# Refining a nanobody against an EFTu-like domain

The nanobody covers a patch of strands and adjoining loops on a translation elongation factor EFTu-like domain-containing protein. This surface mixes aromatic and aliphatic side chains with polar and charged ones.

Target: MPEEKIGSVFDYFAKIGVAAVRIEEGTLRVGDTIHIKGHTTDFTQQVTSMQIEKQPVEEAKPGDEVGIKVEDRVRRGDKVYKVIE

Starting nanobody: EVQLVESGGGLVQPGGSLRLSCAASGVTSPSRLMGWFRQAPGKGREFVATHLNVDGRYRTNYADSVKGRFTISRDNAGNSVYLQMNSLRAEDTAVYYCLFAEANPSVKYPQYEYWGQGTQVTVSS

In silico complex, binder last:
């Protein structure tokens, strides 16, 4: 399945299971499938919720720093890909 | 603590309609995302629709497979979300899950994501 790199993880809040992701390319929406991959990380999930600057959003664009609820642990530097289709 | 109660599922013939409801209690923020995901037998969870409220600004979004047939809405208080499902098809058969996601304005990246127990929708002749 084709994937586009859209950004990377720059922080992780373990107590609430939230990854802080910087969007570098493309557009990410609630409902998209993402693949998060790094040295110790490799899993796929749907985006179920996102927030920017303390507000829920349905869409994130390049330059945005977005909090994403994640199903598993992630680490700083992990790459985030959007699964196409 | 937010608690979600879903209702409105059932058995319906193709072409029929159903209205799903999800009532929330314990909500703490006026800015929130409300939505529906579904899971058919043997498949992963699939996005259906969202209703986003940020400071009184409202937006809706739909999966392509349901556009024009399903409508998401909310009550005036914003504590309930609804999914009106028209022109139902066999492929709409699934357990439908309600989602509420809200933010705590005291921190930058709070995620308070809550899910209902699911309600079964079966479209069969």
């Amino acid at each position: 399945m084709p994937e586009e790199k859209i950004g990377s993880v720059f922080d992780y809040f373990a107590k609430i299971g939230v990854a802080a992701v910087r969007i570098e390319e493309g557009t990410l929406r609630v409902g998209d499938t993402i693949h998060i991959k790094g040295h110790t990380t490799d899993f796929t999930q749907q985006v179920t919720s996102m927030q920017i600057e303390k507000q829920p959003v349905e869409e994130a664009k390049p330059g945005d720093e977005v909090g994403i609820k994640v199903e598993d642990r992630v680490r700083r530097g992990d790459k985030v890909y959007k699964v196409i289709e | 603590e937010v608690q979600l109660v879903e209702s409105g599922g059932g058995l319906v013939q193709p072409g029929g309609s159903l209205r799903l409801s999800c009532a929330a209690s314990g909500v703490t923020s006026p800015s929130r995302l409300m939505g529906w995901f579904r899971q058919a037998p043997g498949k992963g969870r699939e996005f259906v629709a969202t209703h986003l409220n940020v400071d009184g600004r409202y937006r809706t979004n739909y999966a392509d497979s349901v556009k024009g047939r399903f409508t998401i809405s909310r009550d005036n208080a914003g504590n309930s979300v609804y999914l009106q499902m028209n022109s139902l098809r066999a492929e709409d058969t699934a357990v439908y899950y309600c989602l509420f996601a809200e933010a705590n304005p005291s921190v930058k990246y709070p995620q308070y994501e809550y899910w209902g127990q699911g309600t079964q929708v079966t479209v069969s002749s």

Numbering is sequential along each chain, not by an antibody scheme. All structures and binding effects here are computed, and none has been tested experimentally. Each round makes replacements in the baseline, the best design so far.

## Round 1: L52S/A103S

Does L52S/A103S give the target a stronger partner than the baseline? No, a far weaker one is predicted. In the baseline, L52 in CDR2 rests on target P56, V57 and E58, and A103 in CDR3 meets target K54. The variant has no reliable pose. Losing nonpolar contact may be responsible, but neither serine can be singled out.

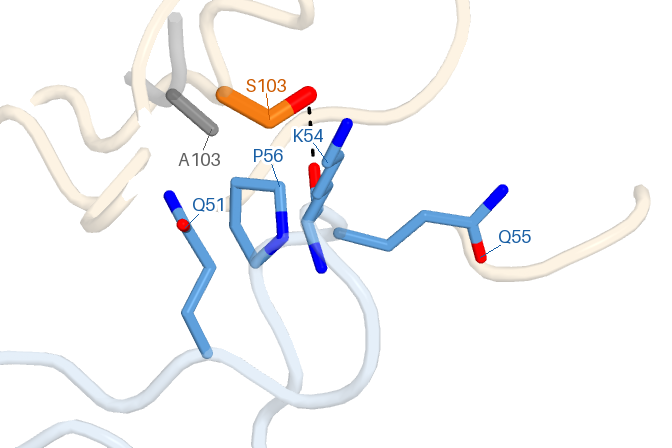
A103S near target Q51, K54, Q55 and P56, with the old side chain gray, the new one orange and the target's residues blue. Dashes in these pictures mark polar contacts in a single prediction; the text follows the consensus of the predictions, so the two can differ.

## Round 2: L52E

If L52E were built, would it beat the baseline? Probably not; it is predicted to fall far short, with no dependable pose. Glutamate puts a negative charge where leucine covered target P56 and V57, beside the acidic E58. Together with the serine result, this suggests that the spot needs a hydrophobic side chain.

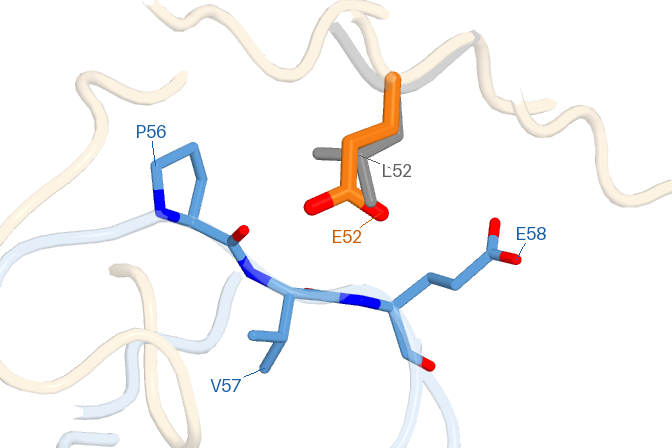
L52E, laid onto the earlier design's pose, with target P56, V57 and E58.

## Round 3: A101Y

Would you expect A101Y to loosen the nanobody's hold? Yes, the modelled hold loosens. In CDR3, alanine only grazes target S49, whereas tyrosine presses against it. However, binder L33 loses target V30 and binder Y109 loses target F10, so the ring may gain its contact by shifting others.

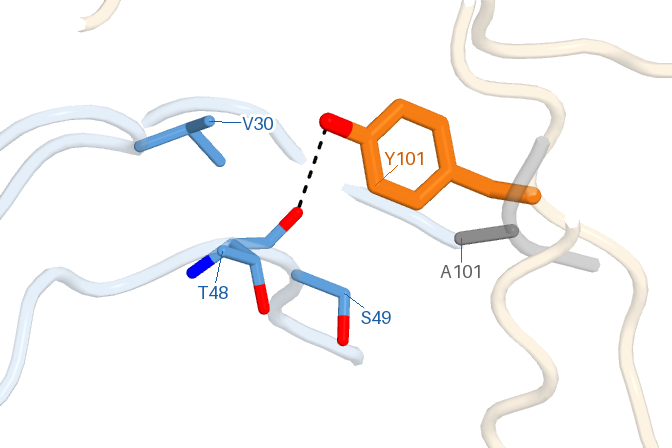
A101Y with target V30, T48 and S49.

## Round 4: D55T/Q111T

Is D55T/Q111T expected to enhance affinity or reduce it? It is expected to reduce it. Binder Q111 in CDR3 lies against target V18 and Q51 and hydrogen-bonds to S49 and the G67 backbone; the shorter threonine hardly reaches them. In CDR2, D55T gives up only a faint touch on target Q55. Position 111 is the likelier cause, though it is not isolated.

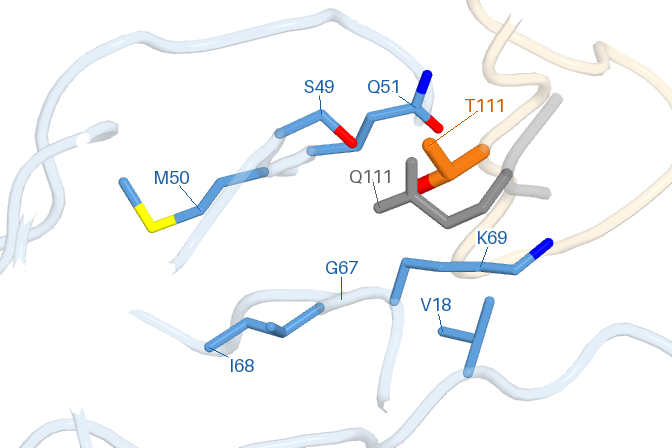
Q111T with target V18, S49, Q51, G67 and their neighbors.

## Round 5: S31V/E113T

Does S31V/E113T improve binding, or is it a liability? It is a large predicted liability, leaving no convincing pose. S31 in CDR1 sits against target P56, while E113 in CDR3 hydrogen-bonds to target T48 and S49 and lies along K69. Threonine lacks glutamate's reach and charge, but the valine could also contribute.

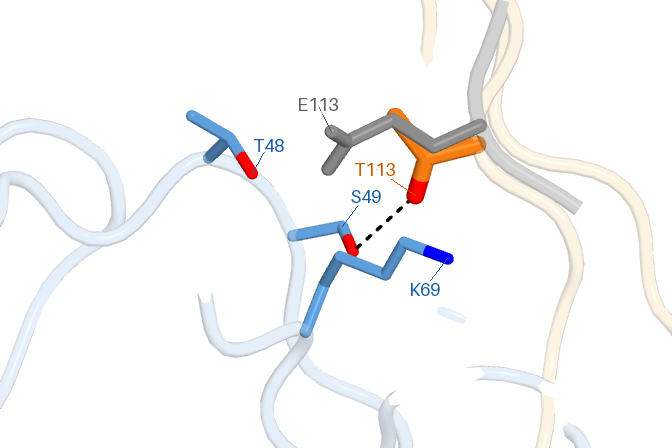
E113T with target T48, S49 and K69.

## Round 6: S31A/D55E

Does S31A/D55E bind more tightly or more loosely than the baseline? Much more loosely, the prediction says, and the pose is uncertain. Binder S31 loses its hydroxyl beside target P56, and binder D55, which only brushes target Q55, grows longer. These modest contacts do not explain so large a drop.

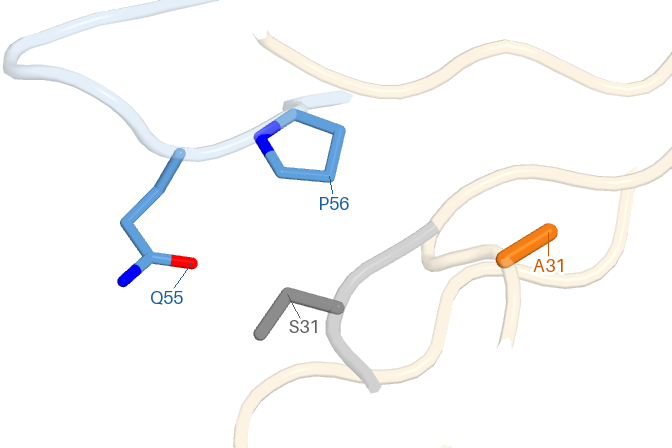
S31A, laid onto the earlier design's pose, with target Q55 and P56.

## Round 7: R32Y/V107N

Could R32Y/V107N make a stronger partner for the target? Yes, a stronger one is predicted, and it becomes the baseline. In CDR1, tyrosine skims target P56 just as arginine did. In CDR3, V107 scarcely met target K54, whereas N107 hydrogen-bonds through its backbone to target Q51. That bond may outweigh the packing lost by binder V54 on target P56 and binder R59 on target E58, but the replacements share the credit.

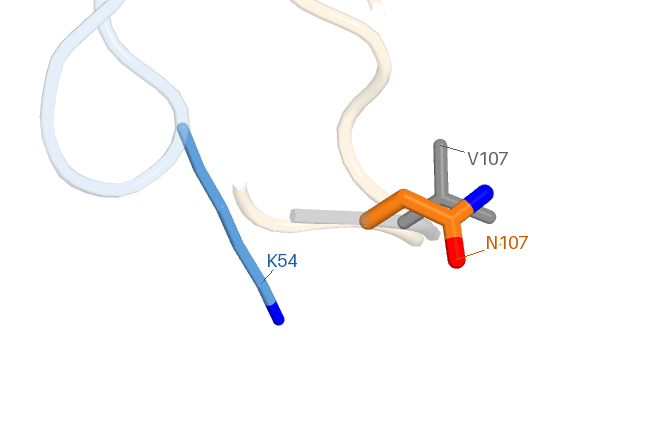
V107N with target K54.

## Round 8: Y32K/A103L

Would Y32K/A103L outdo the new baseline? Probably not; predicted binding is far weaker, and no pose is trustworthy. Binder Y32 has little contact with target P56, but binder A103 now nestles against target Q51, K54 and Q55. Leucine may crowd that space, although the lysine's effect cannot be separated.

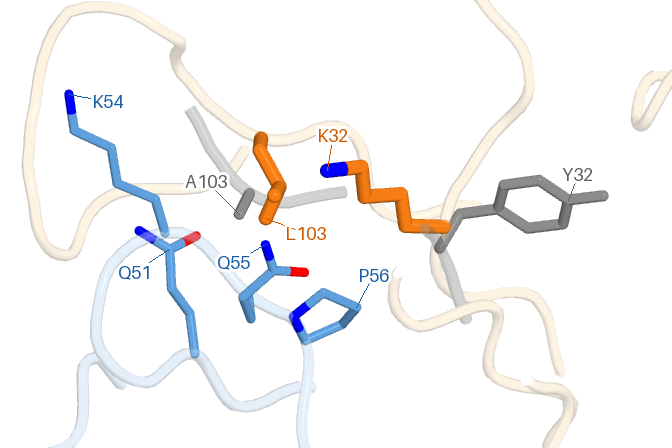
A103L and Y32K with target Q51, K54, Q55 and P56.

## Round 9: Q111L

Should Q111L slacken the nanobody's grip? No, the computed grip tightens, and this replacement is carried forward. Glutamine hydrogen-bonded to target S49 and to the backbones of S49 and G67. Leucine gives up those bonds and extends its packing from target Q51 to S49, M50, I68 and K69. Filling this site with nonpolar surface appears to be worth more than the bonds, which water can also supply.

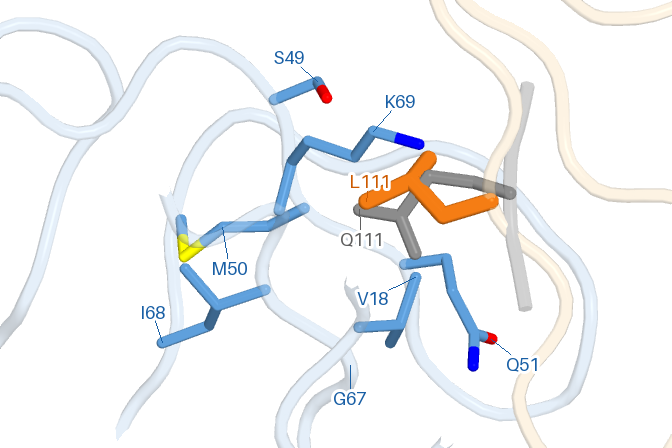
Q111L with target S49, M50, Q51, G67, I68 and K69.

## Round 10: L111H/Y112R

Is L111H/Y112R likely to raise affinity or lower it? It is predicted to lower it. Histidine keeps most of leucine's contacts, adds target V18 and G67, and hydrogen-bonds to S49. Next door, arginine largely loses tyrosine's contact with target I16, and binder A103 parts from target Q51 and K54. New backbone bonds elsewhere in CDR3 apparently do not compensate; burying a polar ring may also carry a cost.

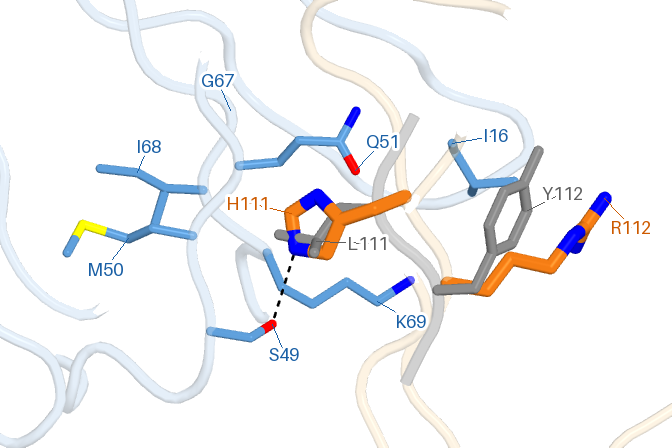
L111H and Y112R with target I16, S49, M50, Q51 and I68.

## Round 11: L111I/Y112L

Does L111I/Y112L help binding or hinder it? It hinders it in the model. Isoleucine keeps target S49, M50 and Q51 but misses I68 and K69, and binder L112 loses tyrosine's hold on target I16. Binding is predicted to suffer even though binder K108 gains a salt bridge to target E53. Isoleucine branches nearer the backbone, so shape may matter as well as hydrophobicity.

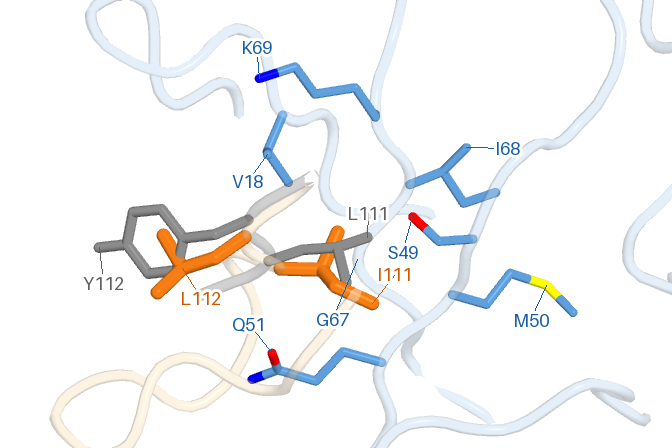
L111I and Y112L with target S49, M50, Q51, I68 and K69.

## Round 12: V54I

Is the V54I variant a tighter or a looser binder? Neither; it is predicted to bind about as well, and valine stays. In CDR2, valine just brushes target Q55 and P56, while isoleucine settles onto P56. An added contact need not bring a gain.

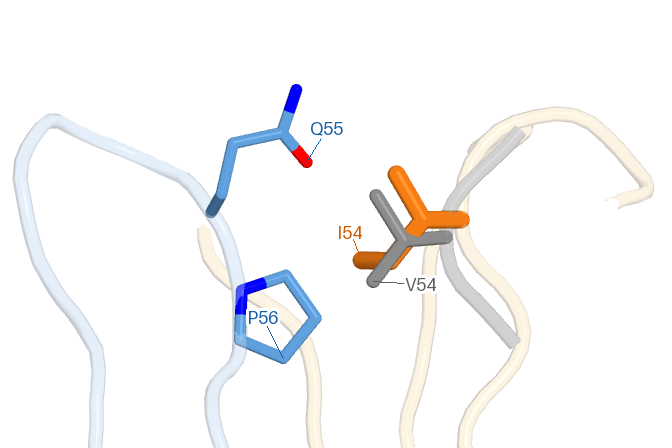
V54I with target Q55 and P56.

## Round 13: T50S/Y109G

Does T50S/Y109G offer the target a stronger partner? No, a much weaker one is computed. Y109 in CDR3 spreads over target F10, F13 and A20 and both contacts and hydrogen-bonds to E65. Glycine abandons that patch, and binder L111 also loses target I68. T50S in CDR2 alters only marginal contacts with target V30 and E58, so the missing ring is the more plausible cause.

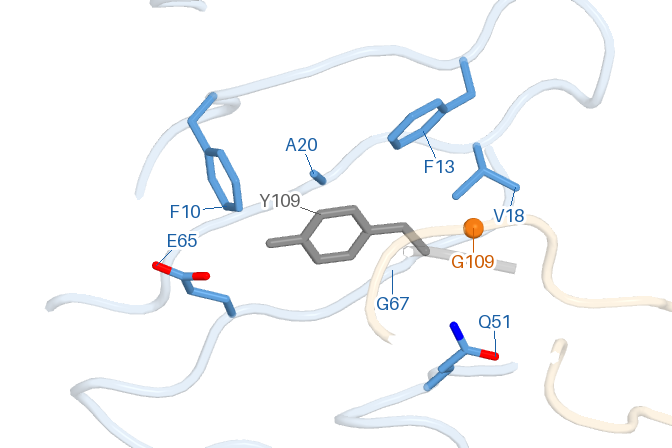
Y109G with target F10, F13, A20, E65 and their neighbors.

## Round 14: P105A/P110G

Assuming P105A/P110G were made, would it surpass the baseline? Most likely yes, by prediction, and both replacements are kept. Binder A105 retains proline's backbone hydrogen bond to target K54. P110 only grazed target I16 and Q51, whereas G110 bonds to Q51 through its backbone, although binder Y112 loses target I16. Removing the rigid prolines may let CDR3 settle better; their separate effects are unknown.

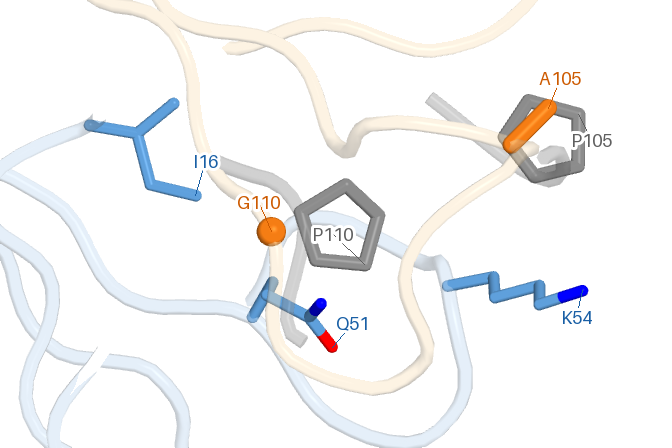
P110G and P105A with target I16, Q51 and K54.

## Round 15: L111D

Would you expect L111D to weaken the hold? Yes, the predicted hold weakens greatly. Aspartate hydrogen-bonds to target S49 and still meets Q51, but loses leucine's packing on S49, M50 and I68. Bonds from binder T50 to target E58 and from the Y109 backbone to target Q51 also disappear. A short, charged side chain seems ill-suited to this partly enclosed site.

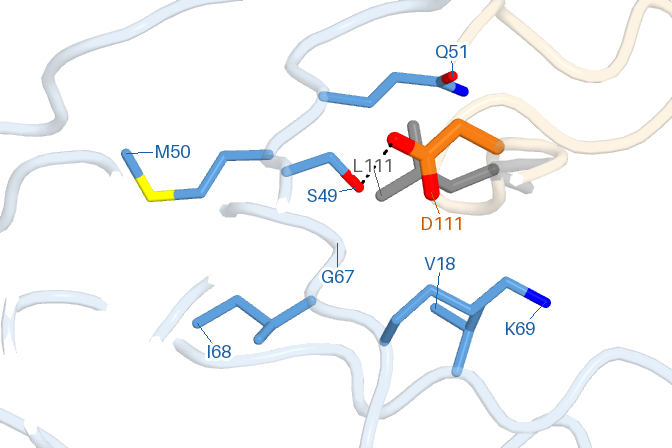
L111D with target S49, M50, Q51 and I68.

## Round 16: A105Q

Should A105Q enhance affinity or reduce it? Neither is expected, so alanine remains. Glutamine keeps the backbone bond to target K54 and adds both packing and a bond to that residue's backbone, while binder N107 gains target F13. The contacts do not explain why this brings no benefit.

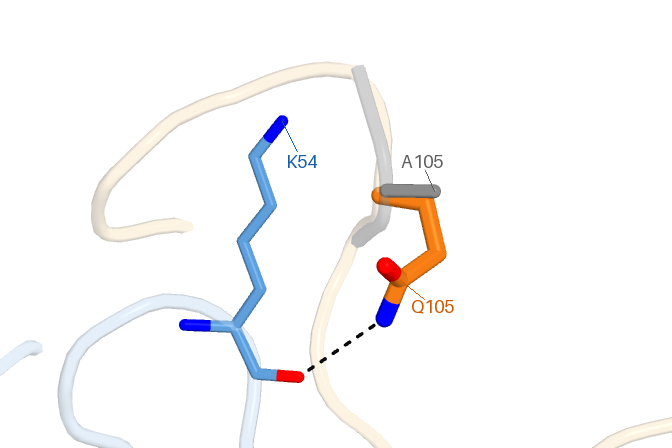
A105Q with target K54.

## Round 17: Y109N/L111A

Is Y109N/L111A an improvement or a liability? It is a severe liability in the model. Asparagine loses tyrosine's packing on target F10, F13 and A20 and its bonds to E65 and Q51. Alanine retains only target Q51 from leucine's contacts, and the salt bridge from binder R45 to target E71 also goes. Both smaller side chains probably leave gaps.

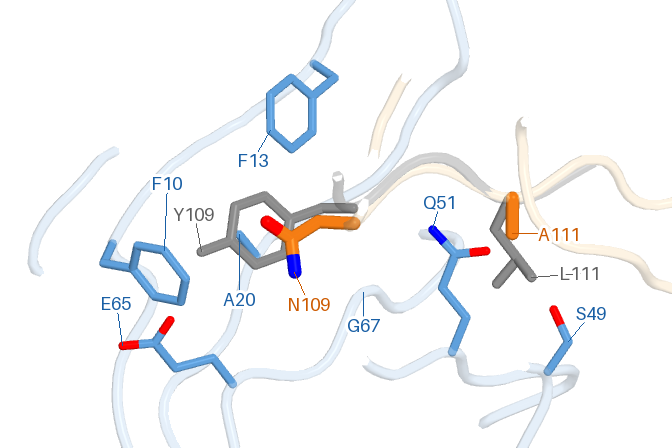
Y109N and L111A with target F10, F13, A20, S49, Q51 and E65.

## Round 18: N53V/L111Q

Does N53V/L111Q hold the target more tightly or more loosely than the baseline? Far more loosely, as computed. Glutamine regains its bonds to target S49 and G67 but surrenders M50 and I68. In CDR2, valine loses asparagine's slight touch on target P56, and binder T50 loses its bond to target E58. The direction agrees with round 9, though N53V may add to the drop.

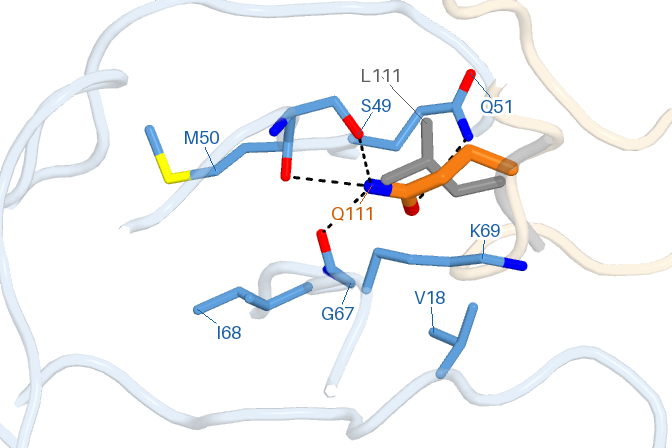
L111Q with target S49, M50, Q51, G67 and I68.

## What this target wants from a binder

The best design carries R32Y/P105A/V107N/P110G/Q111L. It is predicted to bind far better than the start, with a confidently modelled interface.

Final nanobody: EVQLVESGGGLVQPGGSLRLSCAASGVTSPSYLMGWFRQAPGKGREFVATHLNVDGRYRTNYADSVKGRFTISRDNAGNSVYLQMNSLRAEDTAVYYCLFAEANASNKYGLYEYWGQGTQVTVSS

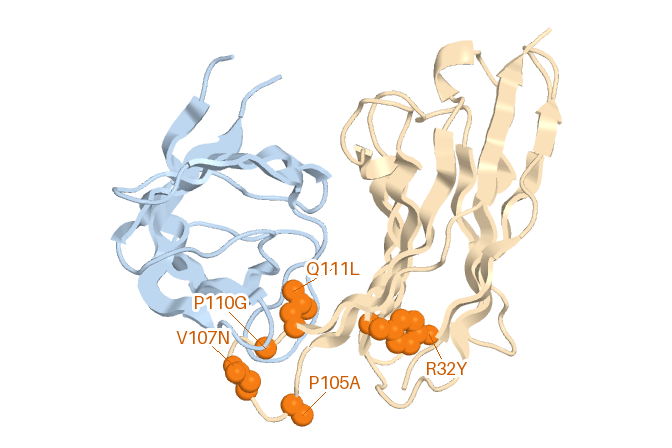
The final complex, with the target pale blue, the binder pale orange and the side chains that differ from the start as orange spheres.

The predictions favor nonpolar side chains of the right shape at three binder positions: tyrosine at 109 over target F10, F13 and A20, with a bond to E65; leucine at 111 against target S49, M50, Q51 and I68; and leucine at 52 on target P56, V57 and E58. The leucines are supported by single replacements, the tyrosine only by paired ones.

Around these, the favored design bonds its CDR3 backbone to target Q51 and K54, with alanine at 105 and glycine at 110. It keeps a small A103, a polar S31 bonding to target Q55, and an acidic E113 bonding to target T48 and S49. Framework F37 and W115 cover target T48, and F47 covers V30 and G31.

The predictions argue against acidic side chains at binder positions 52 and 111, shrinking 109 or 111, and adding bulk at 101 and possibly 103. Extra contacts alone, as at 54 and 105, bring no predicted gain.